# A nanobody against a putative gammaproteobacterial transcriptional regulator

The site on this target mixes two kinds of chemistry. Its strands present valine, proline and aromatic rings close to acidic and basic side chains, and an adjoining helix sets valine near arginine. A binder has to cover the nonpolar groups while leaving the charged ones access to water or a suitable partner.

The target is a putative transcriptional regulator from Gammaproteobacteria, possibly a single domain of it, and the binder is a nanobody (VHH). All structures and effects described here are computed, not measured.

Target sequence: MKPDTENTTSTSVKAIEHRSPCPIARSLDLMGDRWTLLIMRDALFLKGRTFADFCASRERIPTNLLSDRLRKLVGLGLLDKVPYQERPPRFEYIPTERGKALKPMLRAMKVFGEQHLDGHTKT

Starting nanobody: QVQLVESGGGLVQAGGSLRLSCAASGAINSLYVMTWFRQAPGKEREFVAAVNRLTGSATYLPSVKGRFTISRDNAKNTVYLQMSSLKPEDTAVYYCGGFNEASKSDEDTKMYWGQGTQVTVSS

Folding the sequences together gives this model.
């Protein structure tokens, strides 16, 4: 009956708990902000690859947030950051197999938006 | 700093195999991605493969996909490029590269490069 503040790992403060074991909640912890899934939409469906490509999205993600979100997506293994130019350094952000697994979720969000939020929305 | 040292290059007959190694040392805890580029005589450096050091996710130049495998050994801070089914067109100096921090933009990403190792594929 002890509180869950003490786990078996001596250094694992972060590994102690998830706020919820629910898979939907865990997914939202990673991508539930306003921007992360839009970046994945562009990478998966609109052939966005470069920082400039993502900056050009119609939603106009702020550049500091875009940098942070791309770093997160690479760290989560949803995109691979691949250099394509040496001077100055330039990178493409390419969907991984894990990242491609988001396609059905994004398609479902699109269908919901089209059917229930705005019948005139373009893809 | 970060130091990258390549090894494993050499002369091999077409159809043969080589394994390149890239040992990283110094302030390596911030390295996100390690990559291989190559430069054939008279050509620009071109991307070959990259691996996310934290997740193991890999990306390949299309012409080497299925023949080359990039892998990591985080305990040794080493990345490998296993090259199989080598062709004369694969002849190049192979450079190991990496970036040790994610910053707000591509221009702020610091790239580190090794000195290169020669791979020569005879027909």
């Amino acid at each position: 009956m002890k509180p869950d503040t003490e786990n078996t790992t001596s250094t694992s403060v972060k590994a102690i708990e998830h706020r919820s074991p629910c898979p939907i909640a865990r997914s939202l912890d990673l991508m539930g902000d306003r921007w992360t899934l839009l970046i994945m939409r562009d990478a998966l469906f609109l052939k966005g690859r470069t920082f400039a490509d993502f900056c050009a999205s119609r939603e106009r993600i702020p550049t500091n947030l875009l940098s942070d979100r791309l770093r997160k997506l690479v760290g989560l293994g949803l995109l691979d950051k691949v250099p394509y130019q040496e001077r100055p350094p330039r990178f493409e952000y390419i969907p991984t197999e894990r990242g491609k697994a988001l396609k059905p979720m994004l398609r479902a969000m699109k269908v919901f938006g089209e059917q229930h939020l705005d019948g005139h929305t373009k893809t | 700093q970060v130091q990258l040292v390549e090894s494993g290059g050499g002369l091999v007959q077409a159809g043969g195999s080589l394994r390149l190694s890239c040992a990283a040392s110094g302030a390596i805890n911030s390295l996100y991605v390690m990559t291989w580029f190559r430069q054939a005589p008279g050509k620009e450096r071109e991307f070959v493969a990259a691996v996310n050091r934290l997740t193991g996710s890999a990306t390949y130049l299309p012409s080497v996909k299925g023949r080359f495998t990039i892998s990591r050994d985080n305990a040794k801070n080493t990345v490998y490029l296993q090259m199989s089914s080598l062709k004369p067109e694969d002849t190049a100096v192979y450079y190991c590269g990496g970036f040790n921090e994610a910053s707000k933009s591509d221009e702020d990403t610091k790239m580190y490069w090794g000195q290169g190792t020669q791979v020569t594929v005879s027909s």

Residues are numbered sequentially along each chain, not by an antibody convention. Every mutation is in the binder and is made on the current lead, the best design up to that point, which is initially the starting nanobody.

## CDR2 and the CDR3 loop

Trial 1 makes A58N in CDR2, and the predicted effect is neutral. Neither alanine nor asparagine keeps steady contact with the target, although the flanking binder residues do: S57 hydrogen-bonds to target D80, and T59 rests against target V82. The new amide apparently has nothing to engage, and A58 stays.

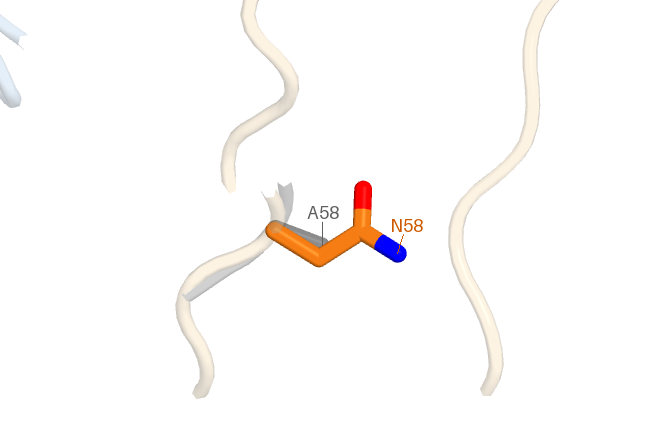
A58N, with the old binder laid onto the new pose and no target residue near enough to draw; close-ups show the old side chain in gray, the new in orange and target residues in blue. Each close-up shows one of several predicted models, with close polar atoms joined by dashes; only those that persist from model to model count as bonds in the text.

In trial 2, D106S in CDR3 is computed to be unfavorable. The aspartate lies against target F91 and hydrogen-bonds to both the F91 backbone and target Y93. With serine, the binder has no reliably predicted placement, so new contacts cannot be described. A shorter, uncharged side chain may be unable to sustain those bonds, and D106 is kept.

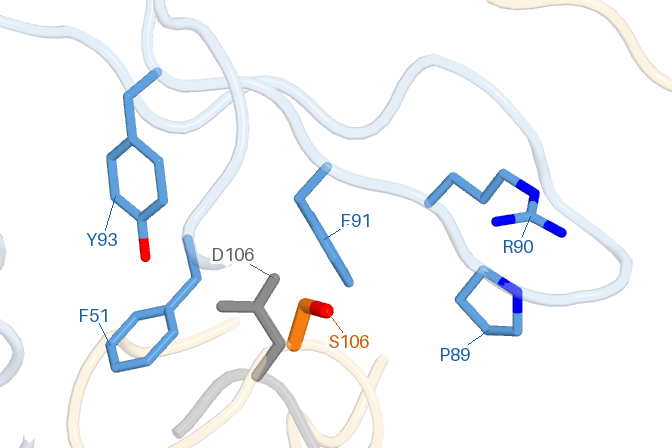
D106S with target F51, P89, R90, F91 and Y93.

Trial 3 introduces A102L, also in CDR3, which is predicted to improve binding greatly. Alanine touches R71 on the target helix, whereas leucine reaches V74, a natural partner for a branched hydrocarbon. The binder also shifts: its E101 now lies against target V74 and K81, near the like charge of target D80, and its D106 loses the bond to the F91 backbone. Better nonpolar cover of the helix is a plausible cause, though it cannot be separated from the movement. This design becomes the current lead.

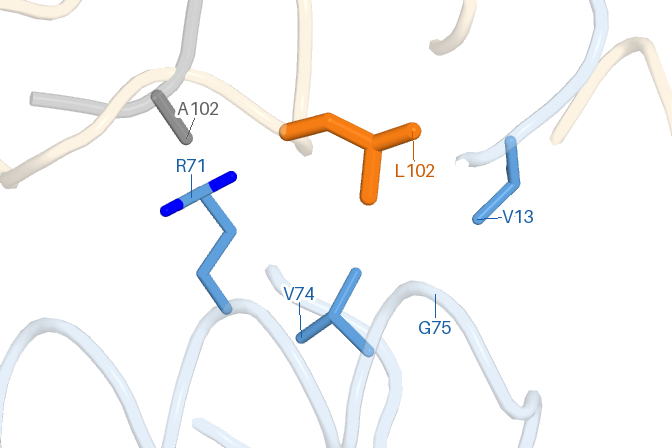
A102L with target V13, R71, V74 and G75.

Trial 4 makes D106N, and the predicted effect is strongly negative. In the current lead, the aspartate forms a salt bridge with target K81, sits against F91 and Y93, and hydrogen-bonds to Y93. Asparagine has nearly the same shape without the charge, and it yields no dependable model of the complex. This suggests that the charge matters, and the mutation is dropped.

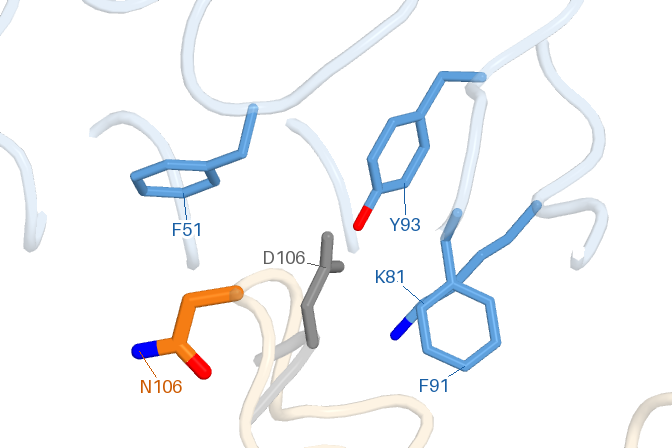
D106N with target F51, K81, F91 and Y93.

The neighboring mutation S105D, in trial 5, is predicted to impair binding severely. Serine only grazes target S67 and K81. Aspartate gains a hydrogen bond to S67, but binder D106 loses its packing against target Y93. An extra acid beside D106 and E107 may distort the binder loop at a cost that the new bond does not repay. S105 remains.

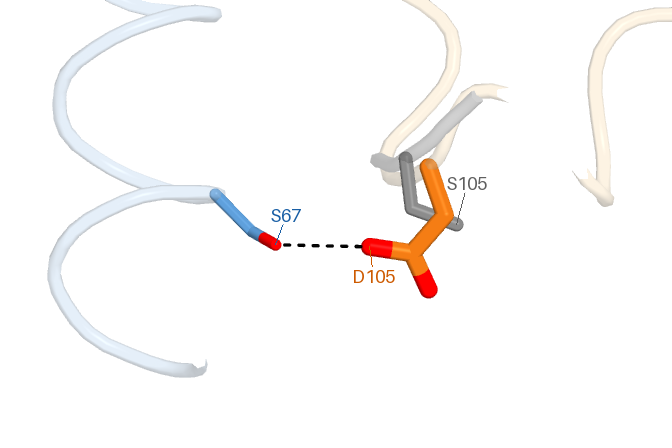
S105D with target S67.

For D106V, in trial 6, the computed effect is highly unfavorable. Valine might seem suited to the rings of target F91 and Y93, but it can neither pair with K81 nor hydrogen-bond to Y93 as aspartate does. The binder's position again becomes uncertain. Nonpolar contact alone appears insufficient here, and the current lead is unchanged.

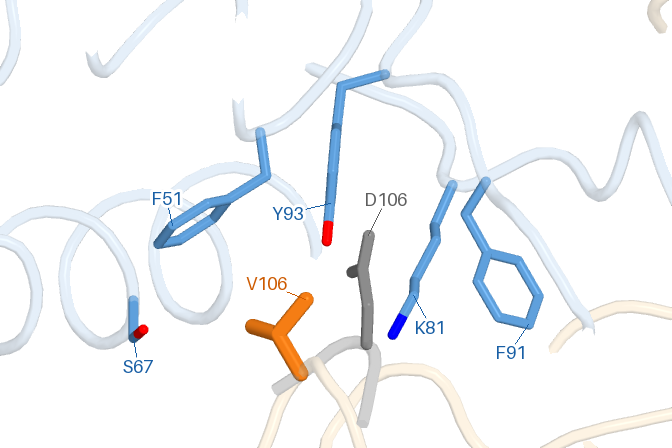
D106V with target F51, S67, K81, F91 and Y93.

## CDR1 and CDR2 around target D80

Trial 7 makes Y32H in CDR1, with a large positive predicted effect. Neither ring contacts the target steadily, and the differences appear in CDR3. Binder L102 gains contact with target R71, binder E101 moves away from target D80 and K81, and binder D106 loses its salt bridge to K81. Relief of repulsion between E101 and D80 may contribute, but these mixed changes do not fully explain the gain. H32 joins L102 in the current lead.

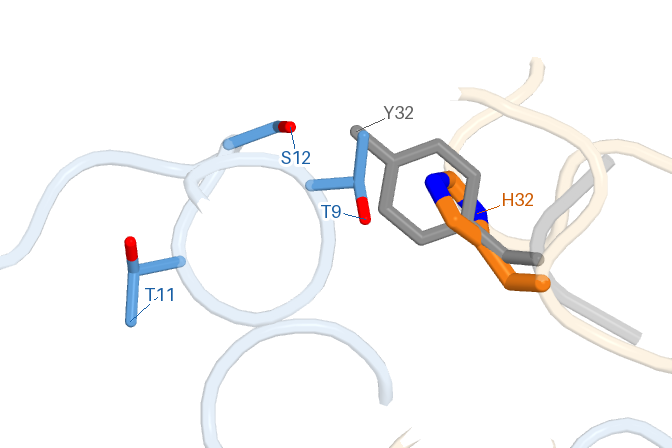
Y32H with target T9, T11 and S12.

In trial 8, the CDR2 mutation N52R is predicted to impair binding. Asparagine makes only glancing contact with target D80, while arginine lies against it and forms a salt bridge. The contacts therefore do not account for the result. One possibility is that confining and dehydrating a long, charged side chain costs more than the pairing returns. N52 is retained.

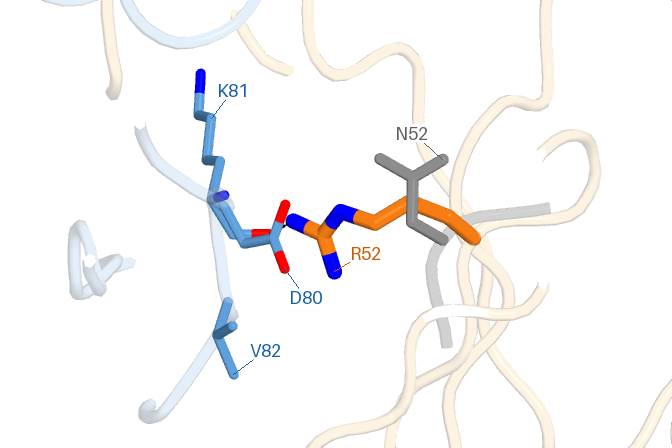
N52R with target D80, K81 and V82.

Trial 9 makes S30A in CDR1 and leaves predicted binding essentially unchanged. The position has no lasting target contact before or after, so removing the hydroxyl seems to take nothing from the interface. The current lead keeps its serine.

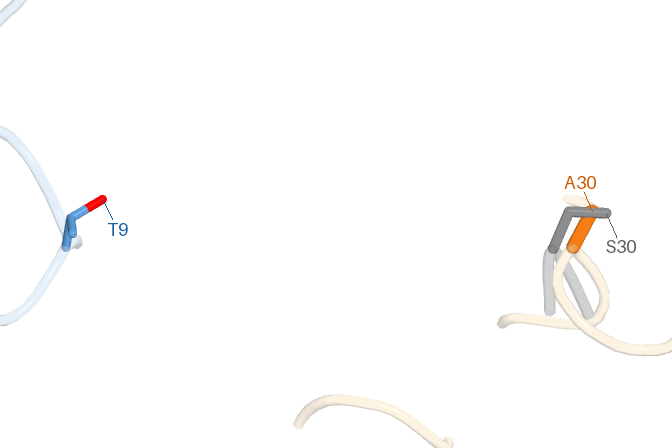
S30A with target T9.

V33Q, the CDR1 mutation of trial 10, is computed to be unfavorable. Valine just brushes target K81, whereas glutamine hydrogen-bonds to target D80, as binder N52 now does too. However, binder E101 returns to K81 and to the vicinity of D80. The larger side chain may rearrange the loops so that these acids approach each other, offsetting the added bonds. V33 stays.

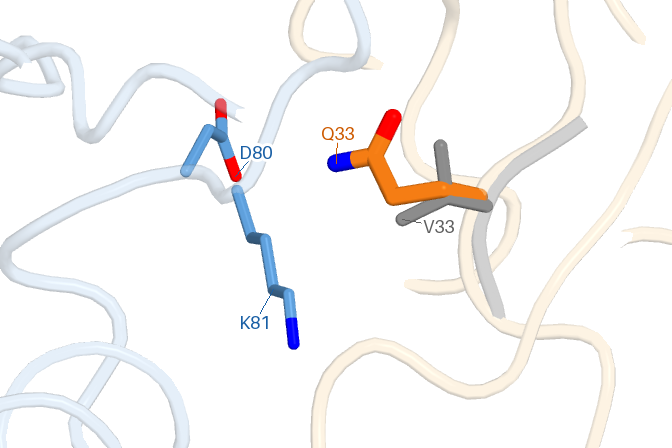
V33Q with target D80 and K81.

## The surface over target V82, P83 and F91

Trial 11 makes M111K in CDR3, and the predicted effect is strongly negative. Methionine fits against target P83, P89 and F91, a cluster of proline and aromatic rings. Lysine is similarly long and flexible but ends in a charge, which this nonpolar patch probably cannot accommodate. No trustworthy binding arrangement emerges, so that explanation rests on the methionine contacts alone. M111 is kept.

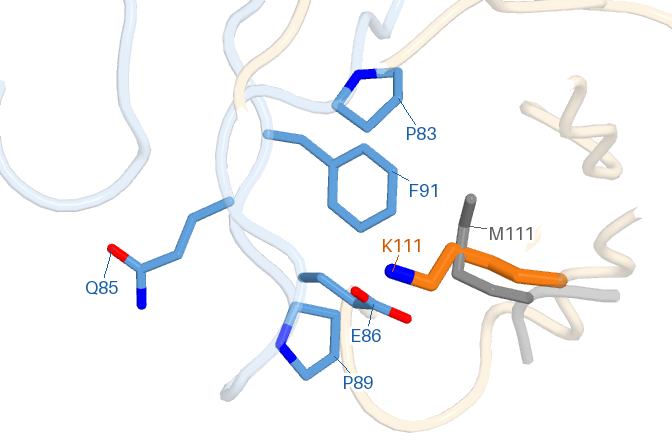
M111K with target P83, Q85, E86, P89 and F91.

In trial 12, A50I in CDR2 is computed to be very unfavorable. Alanine sits at the edge of contact with target V82 and P83. Isoleucine packs against V82, and the backbone of binder L102 gains a hydrogen bond to target R71. Meanwhile binder T35, F37 and T59 lose their hold on target P83, Q85 and V82, respectively. The added bulk probably wedges the surfaces apart, and the current lead keeps A50.

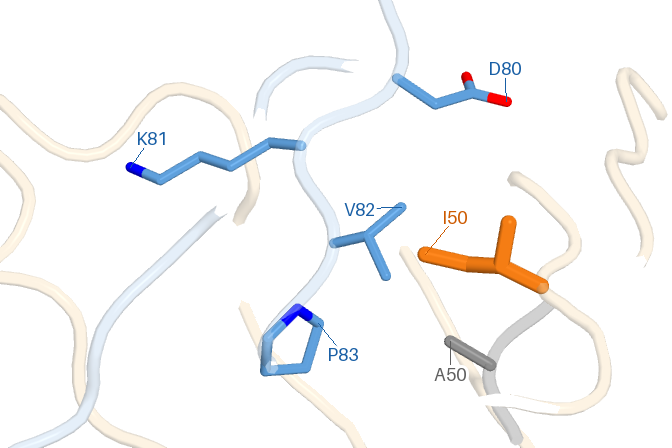
A50I with target D80, K81, V82 and P83.

## CDR3 and nearby CDR1, between helix and strands

Trial 13 makes L102S, for which the predicted effect is negative. Leucine lies along target R71, whose side chain offers a stretch of hydrocarbon beneath its charged tip, but serine scarcely reaches it. Together with the earlier comparison to alanine, this suggests that the helix is better covered by a sizable nonpolar residue. L102 remains.

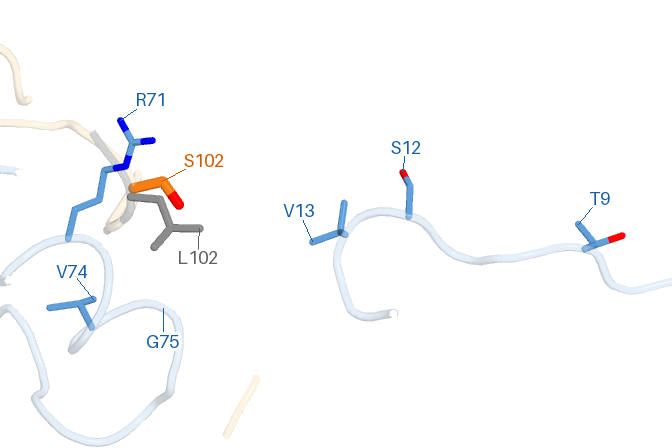
L102S with target T9, S12, V13, R71, V74 and G75.

D106E, in trial 14, is predicted to impair binding. Glutamate preserves the charge, the contact with target F91 and the hydrogen bond to target Y93, and it adds packing against Y93. Nothing in these contacts explains the decline. The extra methylene may place the carboxylate less well or make it costlier to hold still, and aspartate is retained.

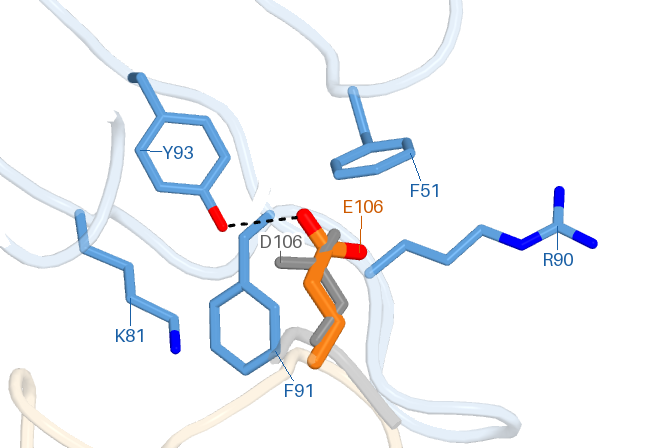
D106E with target F51, K81, R90, F91 and Y93.

Trial 15 makes V33I in CDR1, and the computed effect is unfavorable. Like valine, isoleucine only skims target K81. Binder D106 regains its salt bridge with K81, but binder E101 again comes close to target D80. Glutamine at position 33 produces the same approach, so extra size here may promote repulsion whether the side chain is polar or not. The mutation is not carried forward.

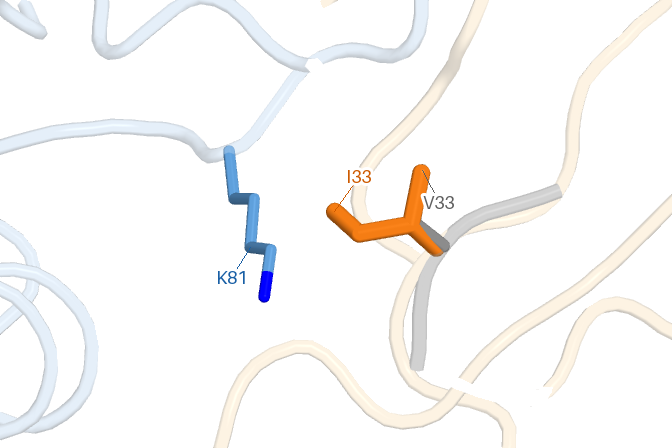
V33I with target K81.

In trial 16, E101P in CDR3 is predicted to improve binding. Glutamate rests on target V74, while proline contacts both V74 and K81, and the salt bridge from binder D106 to K81 returns. Proline offers a nonpolar ring, removes a charge that can stray toward target D80, and may stiffen the loop; the trial does not distinguish these effects. P101 enters the current lead alongside H32 and L102.

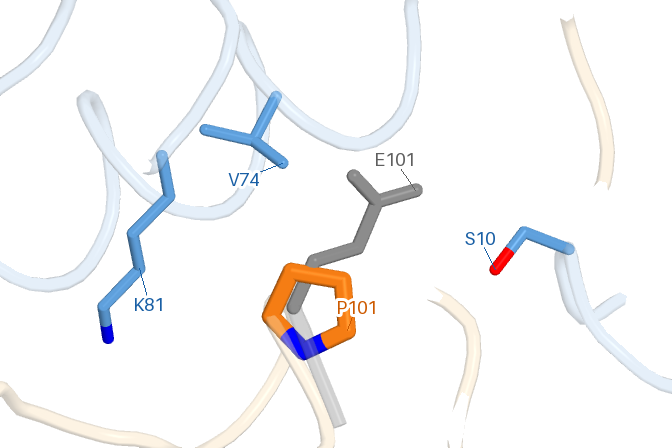
E101P with target S10, V74 and K81.

Trial 17 makes D106N in this new background, and the predicted effect is negative. This time the contacts can be read. Asparagine hydrogen-bonds to target K81 and Y93 and stays against F91, while the backbone of binder K104 gains a bond to target S67. The salt bridge and the packing on Y93 are lost. A neutral bond to the lysine seems a poorer substitute for a charged pair, and D106 stays.

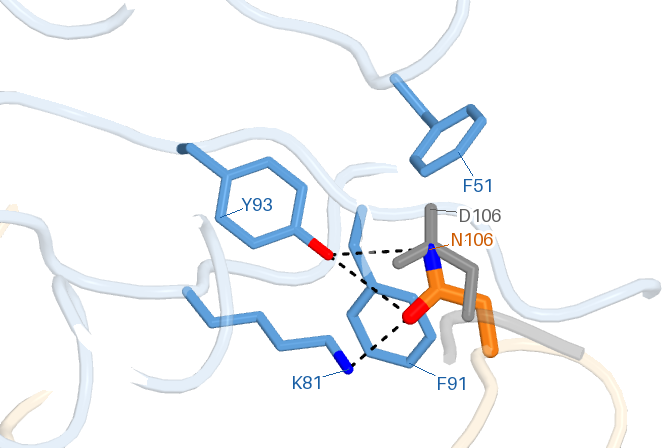
D106N with target F51, K81, F91 and Y93.

L102M, in trial 18, is computed to be neutral. Methionine covers target R71 and V74, as leucine does, and extends to G75 without evident benefit. Size and nonpolar character appear to matter more here than exact shape. Leucine is kept.

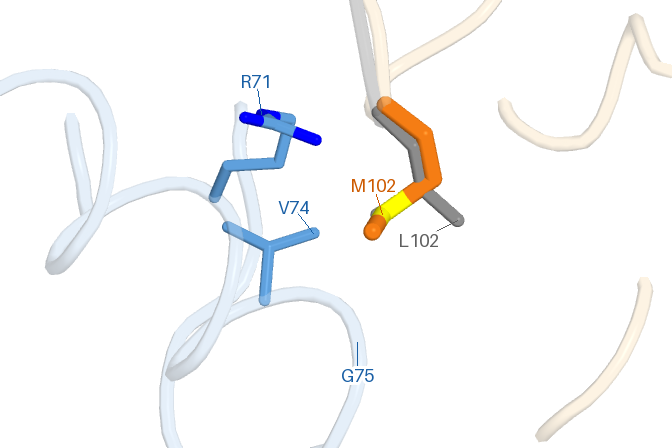
L102M with target R71, V74 and G75.

## The complex

The best design overall comes from trial 16 and carries Y32H, E101P and A102L. Its interface is modelled with confidence, and it is predicted to bind far better than the starting nanobody.

Final nanobody: QVQLVESGGGLVQAGGSLRLSCAASGAINSLHVMTWFRQAPGKEREFVAAVNRLTGSATYLPSVKGRFTISRDNAKNTVYLQMSSLKPEDTAVYYCGGFNPLSKSDEDTKMYWGQGTQVTVSS

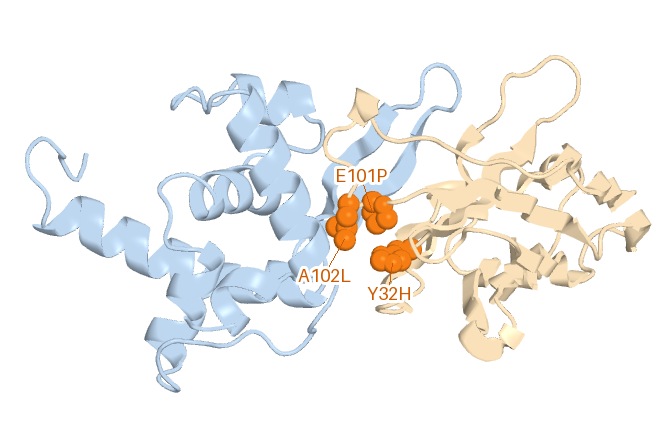
The whole final complex, with the target in pale blue, the binder in pale orange and the side chains that differ from the start as orange spheres.

## What this target wants from a binder

The predictions favor close, largely nonpolar cover of the target strands. Binder F47 and T59 lie over V82, and T35, F37, F47, F99 and M111 gather on P83, with F99 and M111 also covering F91. Around this core, binder S57 and T109 hydrogen-bond to target D80 and K81, and binder R45 pairs with target E86. Of these positions only 111 is tested, where methionine is strongly preferred to lysine.

At binder position 106, the predictions favor aspartate, a short acid able to meet target K81 and Y93 while resting on F91. Serine, asparagine, valine and glutamate all fare worse. Against target R71 and V74, they favor leucine or methionine at binder position 102 over a small residue, with proline preferred to glutamate at 101. Histidine is favored over tyrosine at binder position 32, apparently indirectly.

The predictions argue against added bulk at binder positions 33 and 50, arginine at 52 and aspartate at 105, and they suggest keeping acids away from target D80. The mutations tried at binder positions 30 and 58 make little difference. A new hydrogen bond or salt bridge does not by itself improve predicted binding, and is best judged together with the contacts it disturbs.